Nanobody replacements against a Nitrospirillum protein

The nanobody covers a mostly helical surface, with adjoining loops and strands, on a polyketide cyclase/dehydrase/lipid transport protein from Nitrospirillum. All structures and binding effects here are computed, and none has been tested experimentally.

Target sequence: MEWVHIALGAIGSAAVATAKVVEQQQKPCTVTRSTIMIPNDKERVWALLNDYPNQGDWRHFAMVKPTTAADGQTIWRLDTGVRTQGFFRVRRREAFTVASCKRYRLVHRMLAPVQGERSFILDEQQGHGRIVRLTLTWTGALYHRKRLILESDRLIRDLTSHFHRAR

Starting binder: QVQLVESGGGLVQAGGSLRLSCAASGFTVSIRLMHWYRQAPGKEREWVAAITSGGGITHYADSVKGRFTISRDNAKNTVYLQMNSLKPEDTAVYYCNVYYRYPGRRGEYYWGQGTQVTVSA

Folding the sequences together gives this model.
């Protein structure tokens, strides 16, 4: 009897704990990364961010292909293709639509690898000389937190490396 | 192989105009983000303007906005920089530039030889 009550109690507690874990995993998670640049780089970087057909070059995707959504919006699809990493085969894909583009404020509706919202904001900072800050923000479900961090770090690193090389 | 050849530079008085050309080969300008840069003597190279792929959206450095216009002619595979209301501060060598990545290789910036623009007071 006590074993049955303990077992039923443990099953009920596990079901409640599982439901709470599932609820927590669906909560929004936001990852933010930033980098700084000189004022002349602001418009140049803005031009780069808005040139979707060529983003694969500096973001290290082999293919960038536009497709059309059911509502007529362009879906930008980026794909590394299958690559060998050690003895494993890996493939990275990204897909998004442009949800909003206002001067120095860009919002993507992300479809892959993590659904949600990704934004880029360029703003001018007061301080020790004039500087410009680019802020990348990506919000998705909490259960994707590690992927959000990995992809956000990769993107800001590739962008920063790219615009410094032209100097 | 990617090549860029600038032309159209010269000597002009302040307030005058010049039109620079950048003839491209080895790639199609209409599918690339194309840039103009300039470098004055003793100064670092400075970004001036860009034109995006496809729709031809244009971007300008603050120092030239309203005076310079970037454009392209897809049939001639050529990018232009129309420079109006020129100032002595615009004196520089002007370079056309593209970032290009051959399949399976690291992307690089490719530059033309430059064309001299000299603006006298």
């Amino acid at each position: 009897m006590e074993w049955v009550h303990i077992a039923l109690g443990a099953i009920g507690s596990a079901a409640v704990a599982t439901a709470k874990v599932v609820e927590q995993q669906q909560k929004p998670c936001t990852v933010t990364r930033s980098t700084i640049m000189i004022p002349n780089d602001k418009e140049r970087v803005w031009a780069l961010l808005n040139d979707y057909p060529n983003q694969g070059d500096w973001r290290h995707f082999a293919m960038v292909k536009p497709t059309t959504a059911a509502d007529g919006q362009t879906i930008w699809r980026l794909d590394t293709g299958v690559r060998t990493q050690g003895f494993f085969r890996v493939r990275r894909r990204e897909a998004f639509t442009v949800a909003s583009c206002k001067r120095y404020r860009l919002v993507h509706r992300m479809l892959a690898p993590v659904q949600g919202e990704r934004s880029f904001i360029l703003d001018e900072q007061q301080g020790h000389g004039r500087i410009v800050r680019l802020t990348l923000t990506w919000t998705g479900a909490l259960y994707h937190r590690k992927r959000l961090i990995l992809e956000s770090d990769r993107l800001i690193r590739d962008l920063t490396s790219h615009f410094h090389r032209a100097r | 192989q990617v090549q860029l050849v600038e032309s159209g530079g010269g000597l002009v008085q302040a307030g005058g105009s010049l039109r620079l050309s950048c003839a491209a080969s080895g790639f199609t300008v209409s599918i690339r983000l194309m840039h103009w840069y300039r470098q004055a003597p003793g100064k670092e190279r400075e970004w001036v303007a860009a034109i995006t792929s496809g729709g031809g959206i244009t971007h300008y450095a603050d120092s030239v906005k309203g005076r310079f216009t970037i454009s392209r002619d897809n049939a001639k595979n050529t990018v232009y920089l129309q420079m109006n209301s020129l100032k002595p501060e615009d004196t520089a060598v002007y370079y056309c530039n593209v970032y290009y990545r051959y399949p399976g290789r690291r992307g690089e910036y490719y530059w033309g030889q430059g064309t001299q623009v000299t603006v006298s007071a």

Numbering is sequential along each chain, not an antibody scheme. Each trial alters the incumbent, the best binder so far.

1. Is R101Y likely to make the binder stickier? No, likely far less sticky. In the binder's CDR3 loop, R101 lies against target D57 and hydrogen-bonds to the backbone of G56, D57 and F61. With tyrosine, no reliable pose emerges, perhaps because a rigid ring cannot reproduce arginine's spread of hydrogen-bond donors.

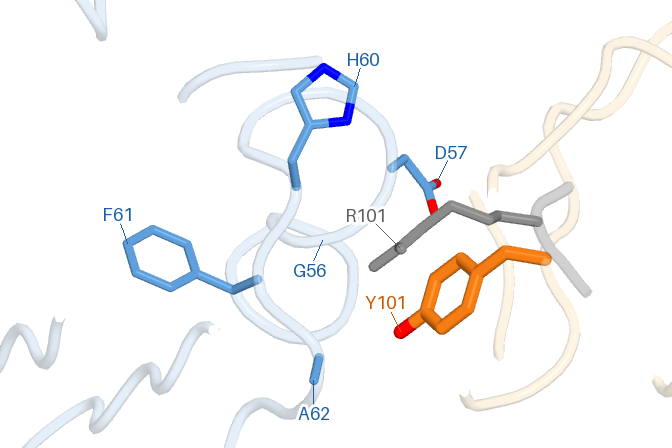
R101Y, with the old side chain gray, the new one orange, and target residues including G56, D57 and F61 blue. The close-ups each come from a single predicted structure, whose polar contacts are dashed; the discussion ignores those that don't recur across predictions.

2. Does R101D help or hurt predicted binding? It hurts greatly, and again the binder cannot be placed with confidence. Aspartate is short and negative, so it probably suits neither target D57 nor the nearby backbone oxygens.

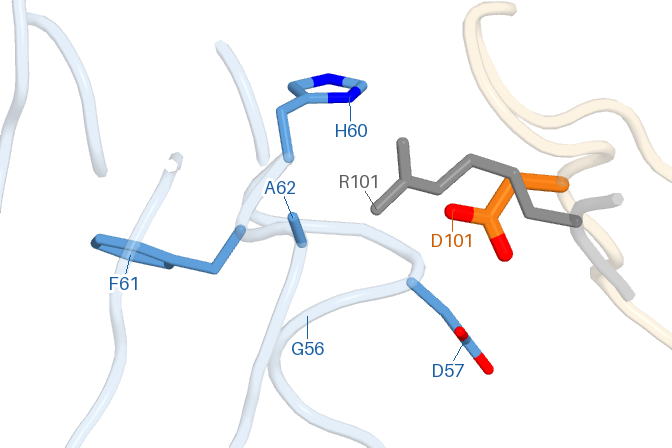
R101D beside target G56, D57 and F61.

3. Is the interaction likely to be reinforced by Y99F with R106P? Yes, likely reinforced, and both enter the incumbent. Binder F99 keeps the ring's contacts with target D57, H162 and R165 but gives up the hydrogen bond to R165. Proline makes no lasting contact, yet removes a positive charge near that same arginine. Binder R101 also gains a salt bridge to target D57. Reduced repulsion may contribute, though neither replacement is tested alone.

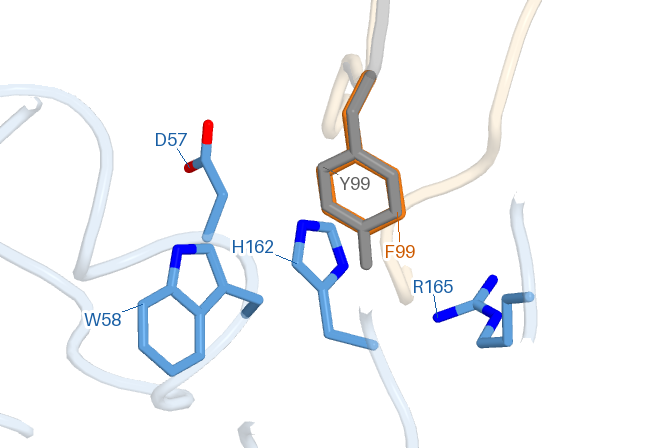
Y99F among target D57, W58, H162 and R165.

4. Does G107Q weaken or strengthen the modeled grip? It weakens it sharply. Glutamine reaches target D57 and the W58 backbone, but glycine's backbone hydrogen bond to target R165 disappears. Binder R101 also loses its packing and salt bridge with D57, suggesting that the added side chain intrudes on it.

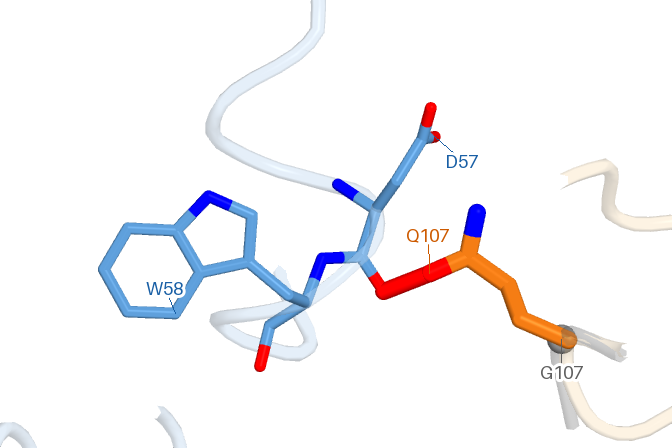
G107Q near target D57 and W58.

5. Is Y109Q likely to make the binder stickier? No, likely much less sticky. This CDR3 tyrosine rests on target H162, R165 and A166 and hydrogen-bonds to H162. Glutamine retains only the A166 contact, and binder G107 loses its bond to R165. The broad ring may hold this stretch of loop against the helix.

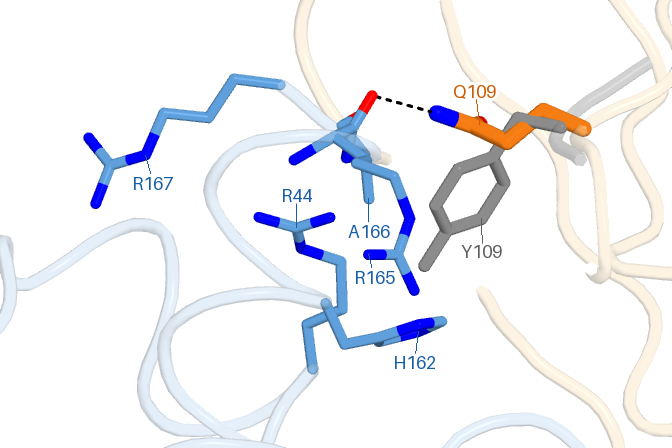
Y109Q beside target H162, R165 and A166.

6. Does I31K help or hurt predicted binding? It helps, and joins the incumbent. Either CDR1 residue hydrogen-bonds to target N54 through its own backbone, while binder F99 now loses contact with target R165. These contacts do not explain the gain.

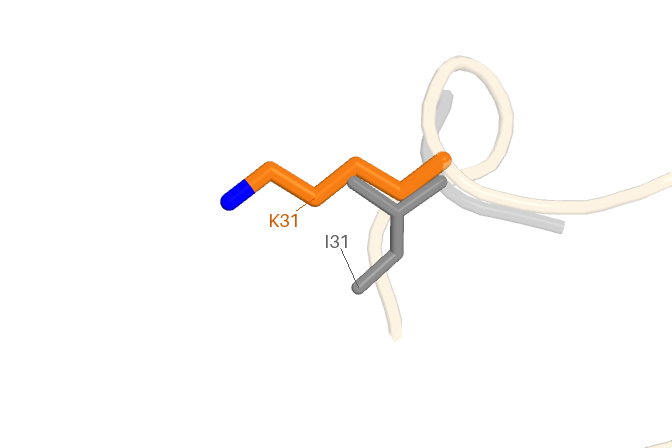
I31K, with no target residue close enough to draw.

7. Is the interaction likely to be reinforced by R101D, G107I and Y109L? No, likely badly undermined. In the incumbent, R101 engages target D57 and the backbone of F61 and A62, while binder G107 and Y109 hold the helix around target R165. The variant has no dependable pose. R101D is damaging alone, but each replacement's share here is unknown.

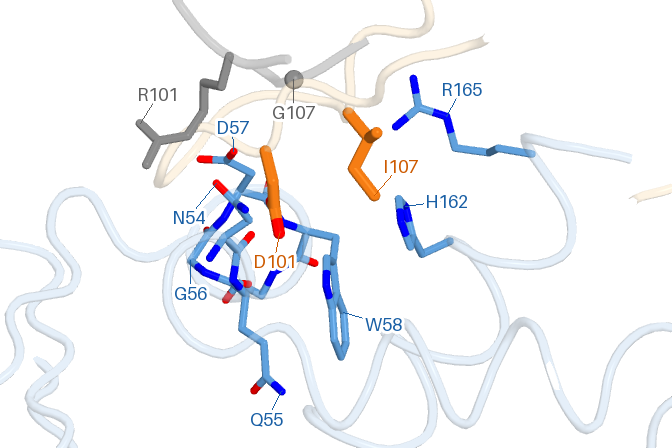
R101D and G107I, laid onto the earlier design's pose, near target D57, W58 and R165.

8. Do H59A, F99Q and R101G weaken or strengthen the modeled grip? They weaken it greatly. In CDR2, alanine still touches target E43 but loses histidine's hydrogen bond to it and its contact with A47. Binder Q99 engages target D57 but leaves W58 and H162, and binder G101 holds nothing steadily. New contacts from binder T52 to target A47 and D51 apparently cannot offset the combined losses.

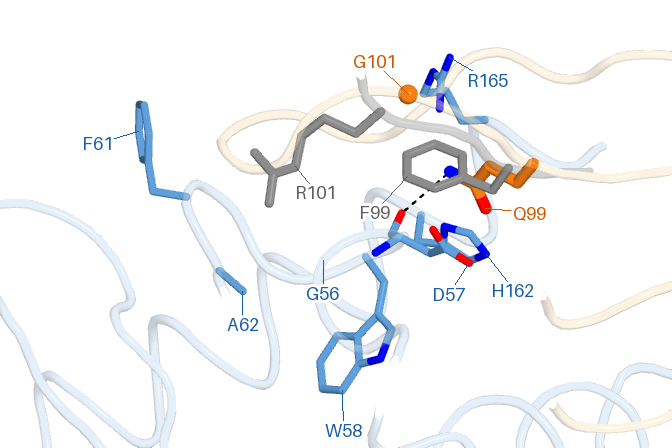
F99Q and R101G near target D57, W58, F61 and H162.

9. Is Y109R likely to make the binder stickier? No, likely less sticky. Arginine keeps a hydrogen bond to target H162 and contact with A166, but loses the ring's wider packing and brings positive charge near target R44. As with glutamine, binder G107 loses its bond to target R165. Hydrogen bonding alone seems insufficient here.

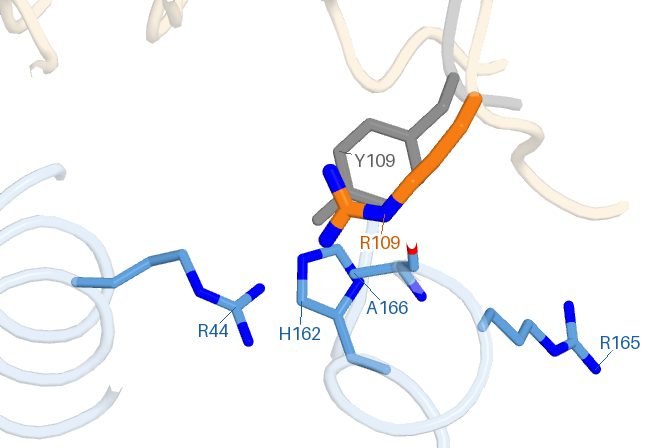
Y109R among target R44, H162, R165 and A166.

10. Does L33N help or hurt predicted binding? It hurts severely. The CDR1 leucine nestles against target A47, L48 and D51, whereas asparagine yields no trustworthy pose. A polar amide is probably a poor match for this largely nonpolar patch.

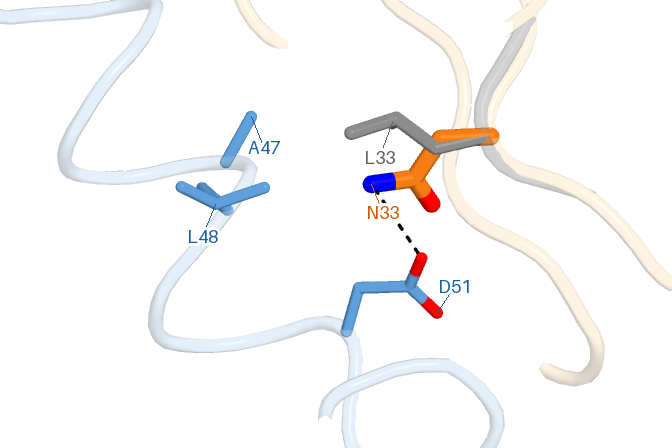
L33N beside target A47, L48 and D51.

11. Is the interaction likely to be reinforced by T52N, R101Y and Y109L? No, likely heavily undermined. Binder N52 turns glancing contacts into hydrogen bonds with target D51 and the A47 backbone. However, binder Y101 merely leans on target D57, without arginine's salt bridge or backbone bonds, and binder L109 lets go of target H162. The CDR3 losses appear to dominate.

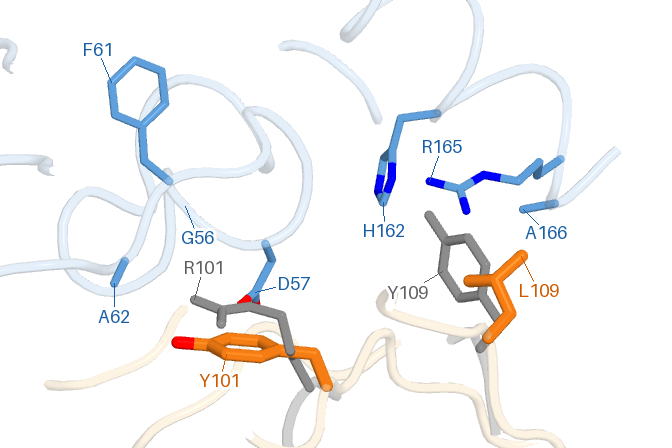
R101Y and Y109L near target D57, F61, H162 and R165.

12. Do R32A, I57N and P106R weaken or strengthen the modeled grip? Neither, it is essentially unchanged, and the incumbent stays. Alanine gives up a hydrogen bond to target N54 and a salt bridge to D57. Binder position 57 has no lasting contact either way, and R106 restores positive charge near target R165. These changes may be cheap, or offset by gains such as binder S53 bonding to target N54.

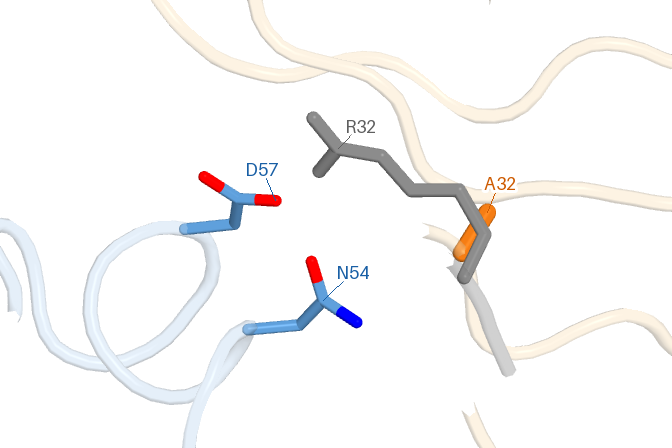
R32A beside target N54 and D57.

13. Is G55N likely to make the binder stickier? No, likely less sticky. Neither CDR2 residue touches the target consistently, and binder S53 gains a bond to target N54, so the contacts leave the decline unexplained.

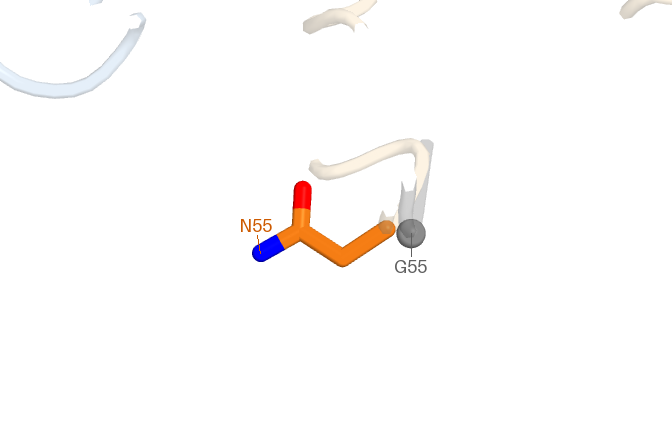
G55N, with no target residue near enough to show.

14. Do F99R, R101K and G107L help or hurt predicted binding? They hurt greatly. Binder R99 hydrogen-bonds to target H162 and the D57 backbone, but leaves W58 and sits near positive R165. Binder L107 trades the backbone bond to target R165 for contact with D57. Lysine finds no steady partner, hinting that position 101 needs more than charge.

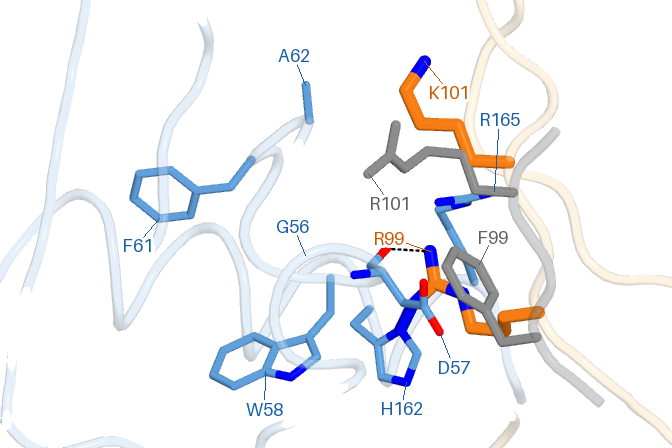
F99R and R101K near target D57, W58, H162 and R165.

15. Is the interaction likely to be reinforced by T28I, S53Y and G55T? Yes, likely reinforced, and all three enter the incumbent. Binder Y53 exchanges serine's hydrogen bond to target D51 for packing against D51 and P53, and aromatic rings often sit well on proline. Binder positions 28 and 55 still lack lasting contacts. Elsewhere, binder R32 settles against target N54, and binder E108 forms a salt bridge with target R165. The credit belongs to the set.

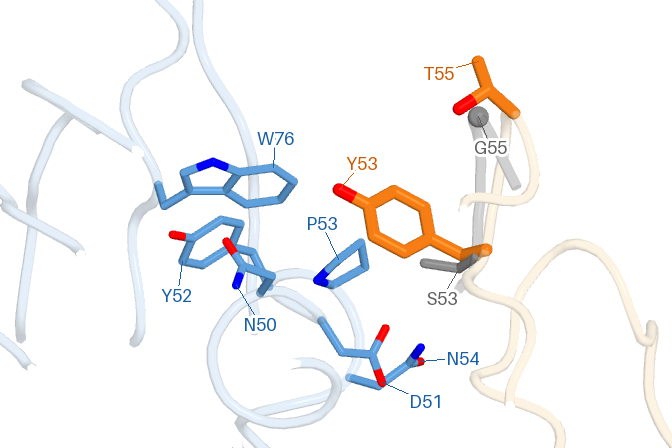
S53Y and G55T near target D51, P53 and N54.

16. Does L33F weaken or strengthen the modeled grip? It weakens it drastically. Leucine's fit against target A47, L48 and D51 gives way to an uncertain pose. Since both polar asparagine and bulky, nonpolar phenylalanine fare badly, shape probably matters alongside hydrophobicity.

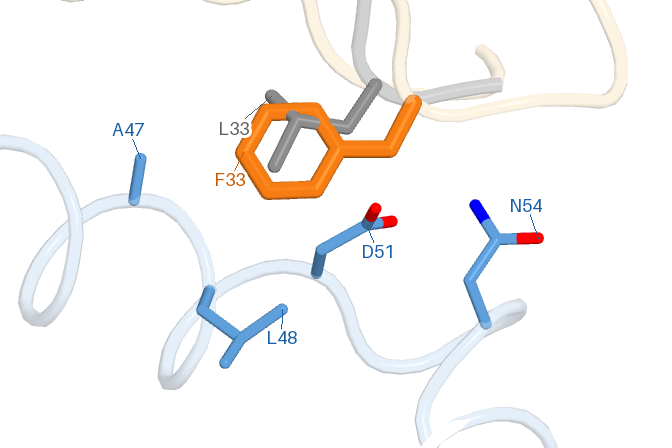
L33F beside target A47, L48, D51 and N54.

17. Are Y53S and F99Y likely to make the binder stickier? No, likely far less sticky. Binder S53 hydrogen-bonds to target D51 and N54 but loses the ring's packing on D51 and P53. Binder Y99 regains its bond to target R165 but leaves W58. For this pair, packing seems worth more than added hydrogen bonds.

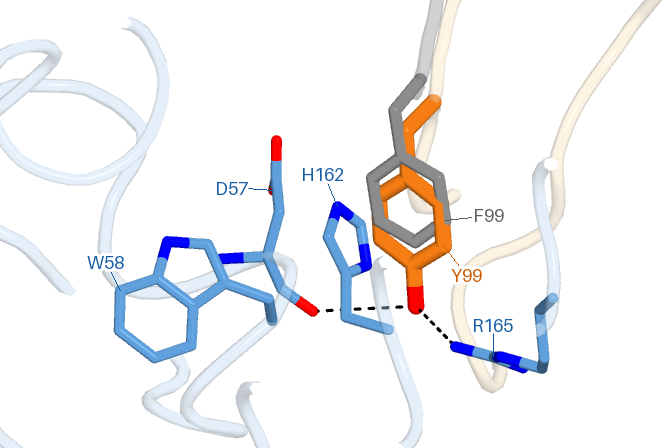
F99Y among target D57, W58, H162 and R165.

The best design overall comes from trial 15 and carries T28I, I31K, S53Y, G55T, Y99F and R106P. It is predicted to bind far better than the start, with a confidently modeled interface.

Final binder: QVQLVESGGGLVQAGGSLRLSCAASGFIVSKRLMHWYRQAPGKEREWVAAITYGTGITHYADSVKGRFTISRDNAKNTVYLQMNSLKPEDTAVYYCNVFYRYPGRPGEYYWGQGTQVTVSA

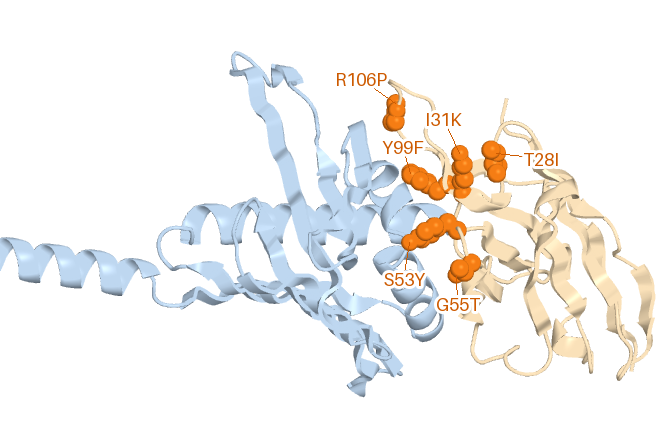
The final complex, with the target pale blue, the binder pale orange, and side chains that differ from the start as orange spheres.

The predictions favor a binder whose CDR3 spans target D57 and the helix bearing H162 and R165. That means arginine at 101 for D57 and the nearby backbone, glycine at 107 for a backbone bond to R165, and tyrosine at 109 to cover the helix. In CDR1, they favor leucine at 33 against target A47 and L48, and lysine at 31 for reasons that remain unclear.

Aromatic packing from binder F99 and Y53 also appears favorable, although the evidence comes only from combined replacements. Binder R32, E44, W47, H59, E108 and W111 complete the modeled interface, but none is tested alone. The predictions argue against swapping out R101 or Y109, adding bulk at 107, or putting a polar or larger residue at 33. They also suggest caution with positive charge near target R44, and with giving up aromatic packing just to gain a hydrogen bond.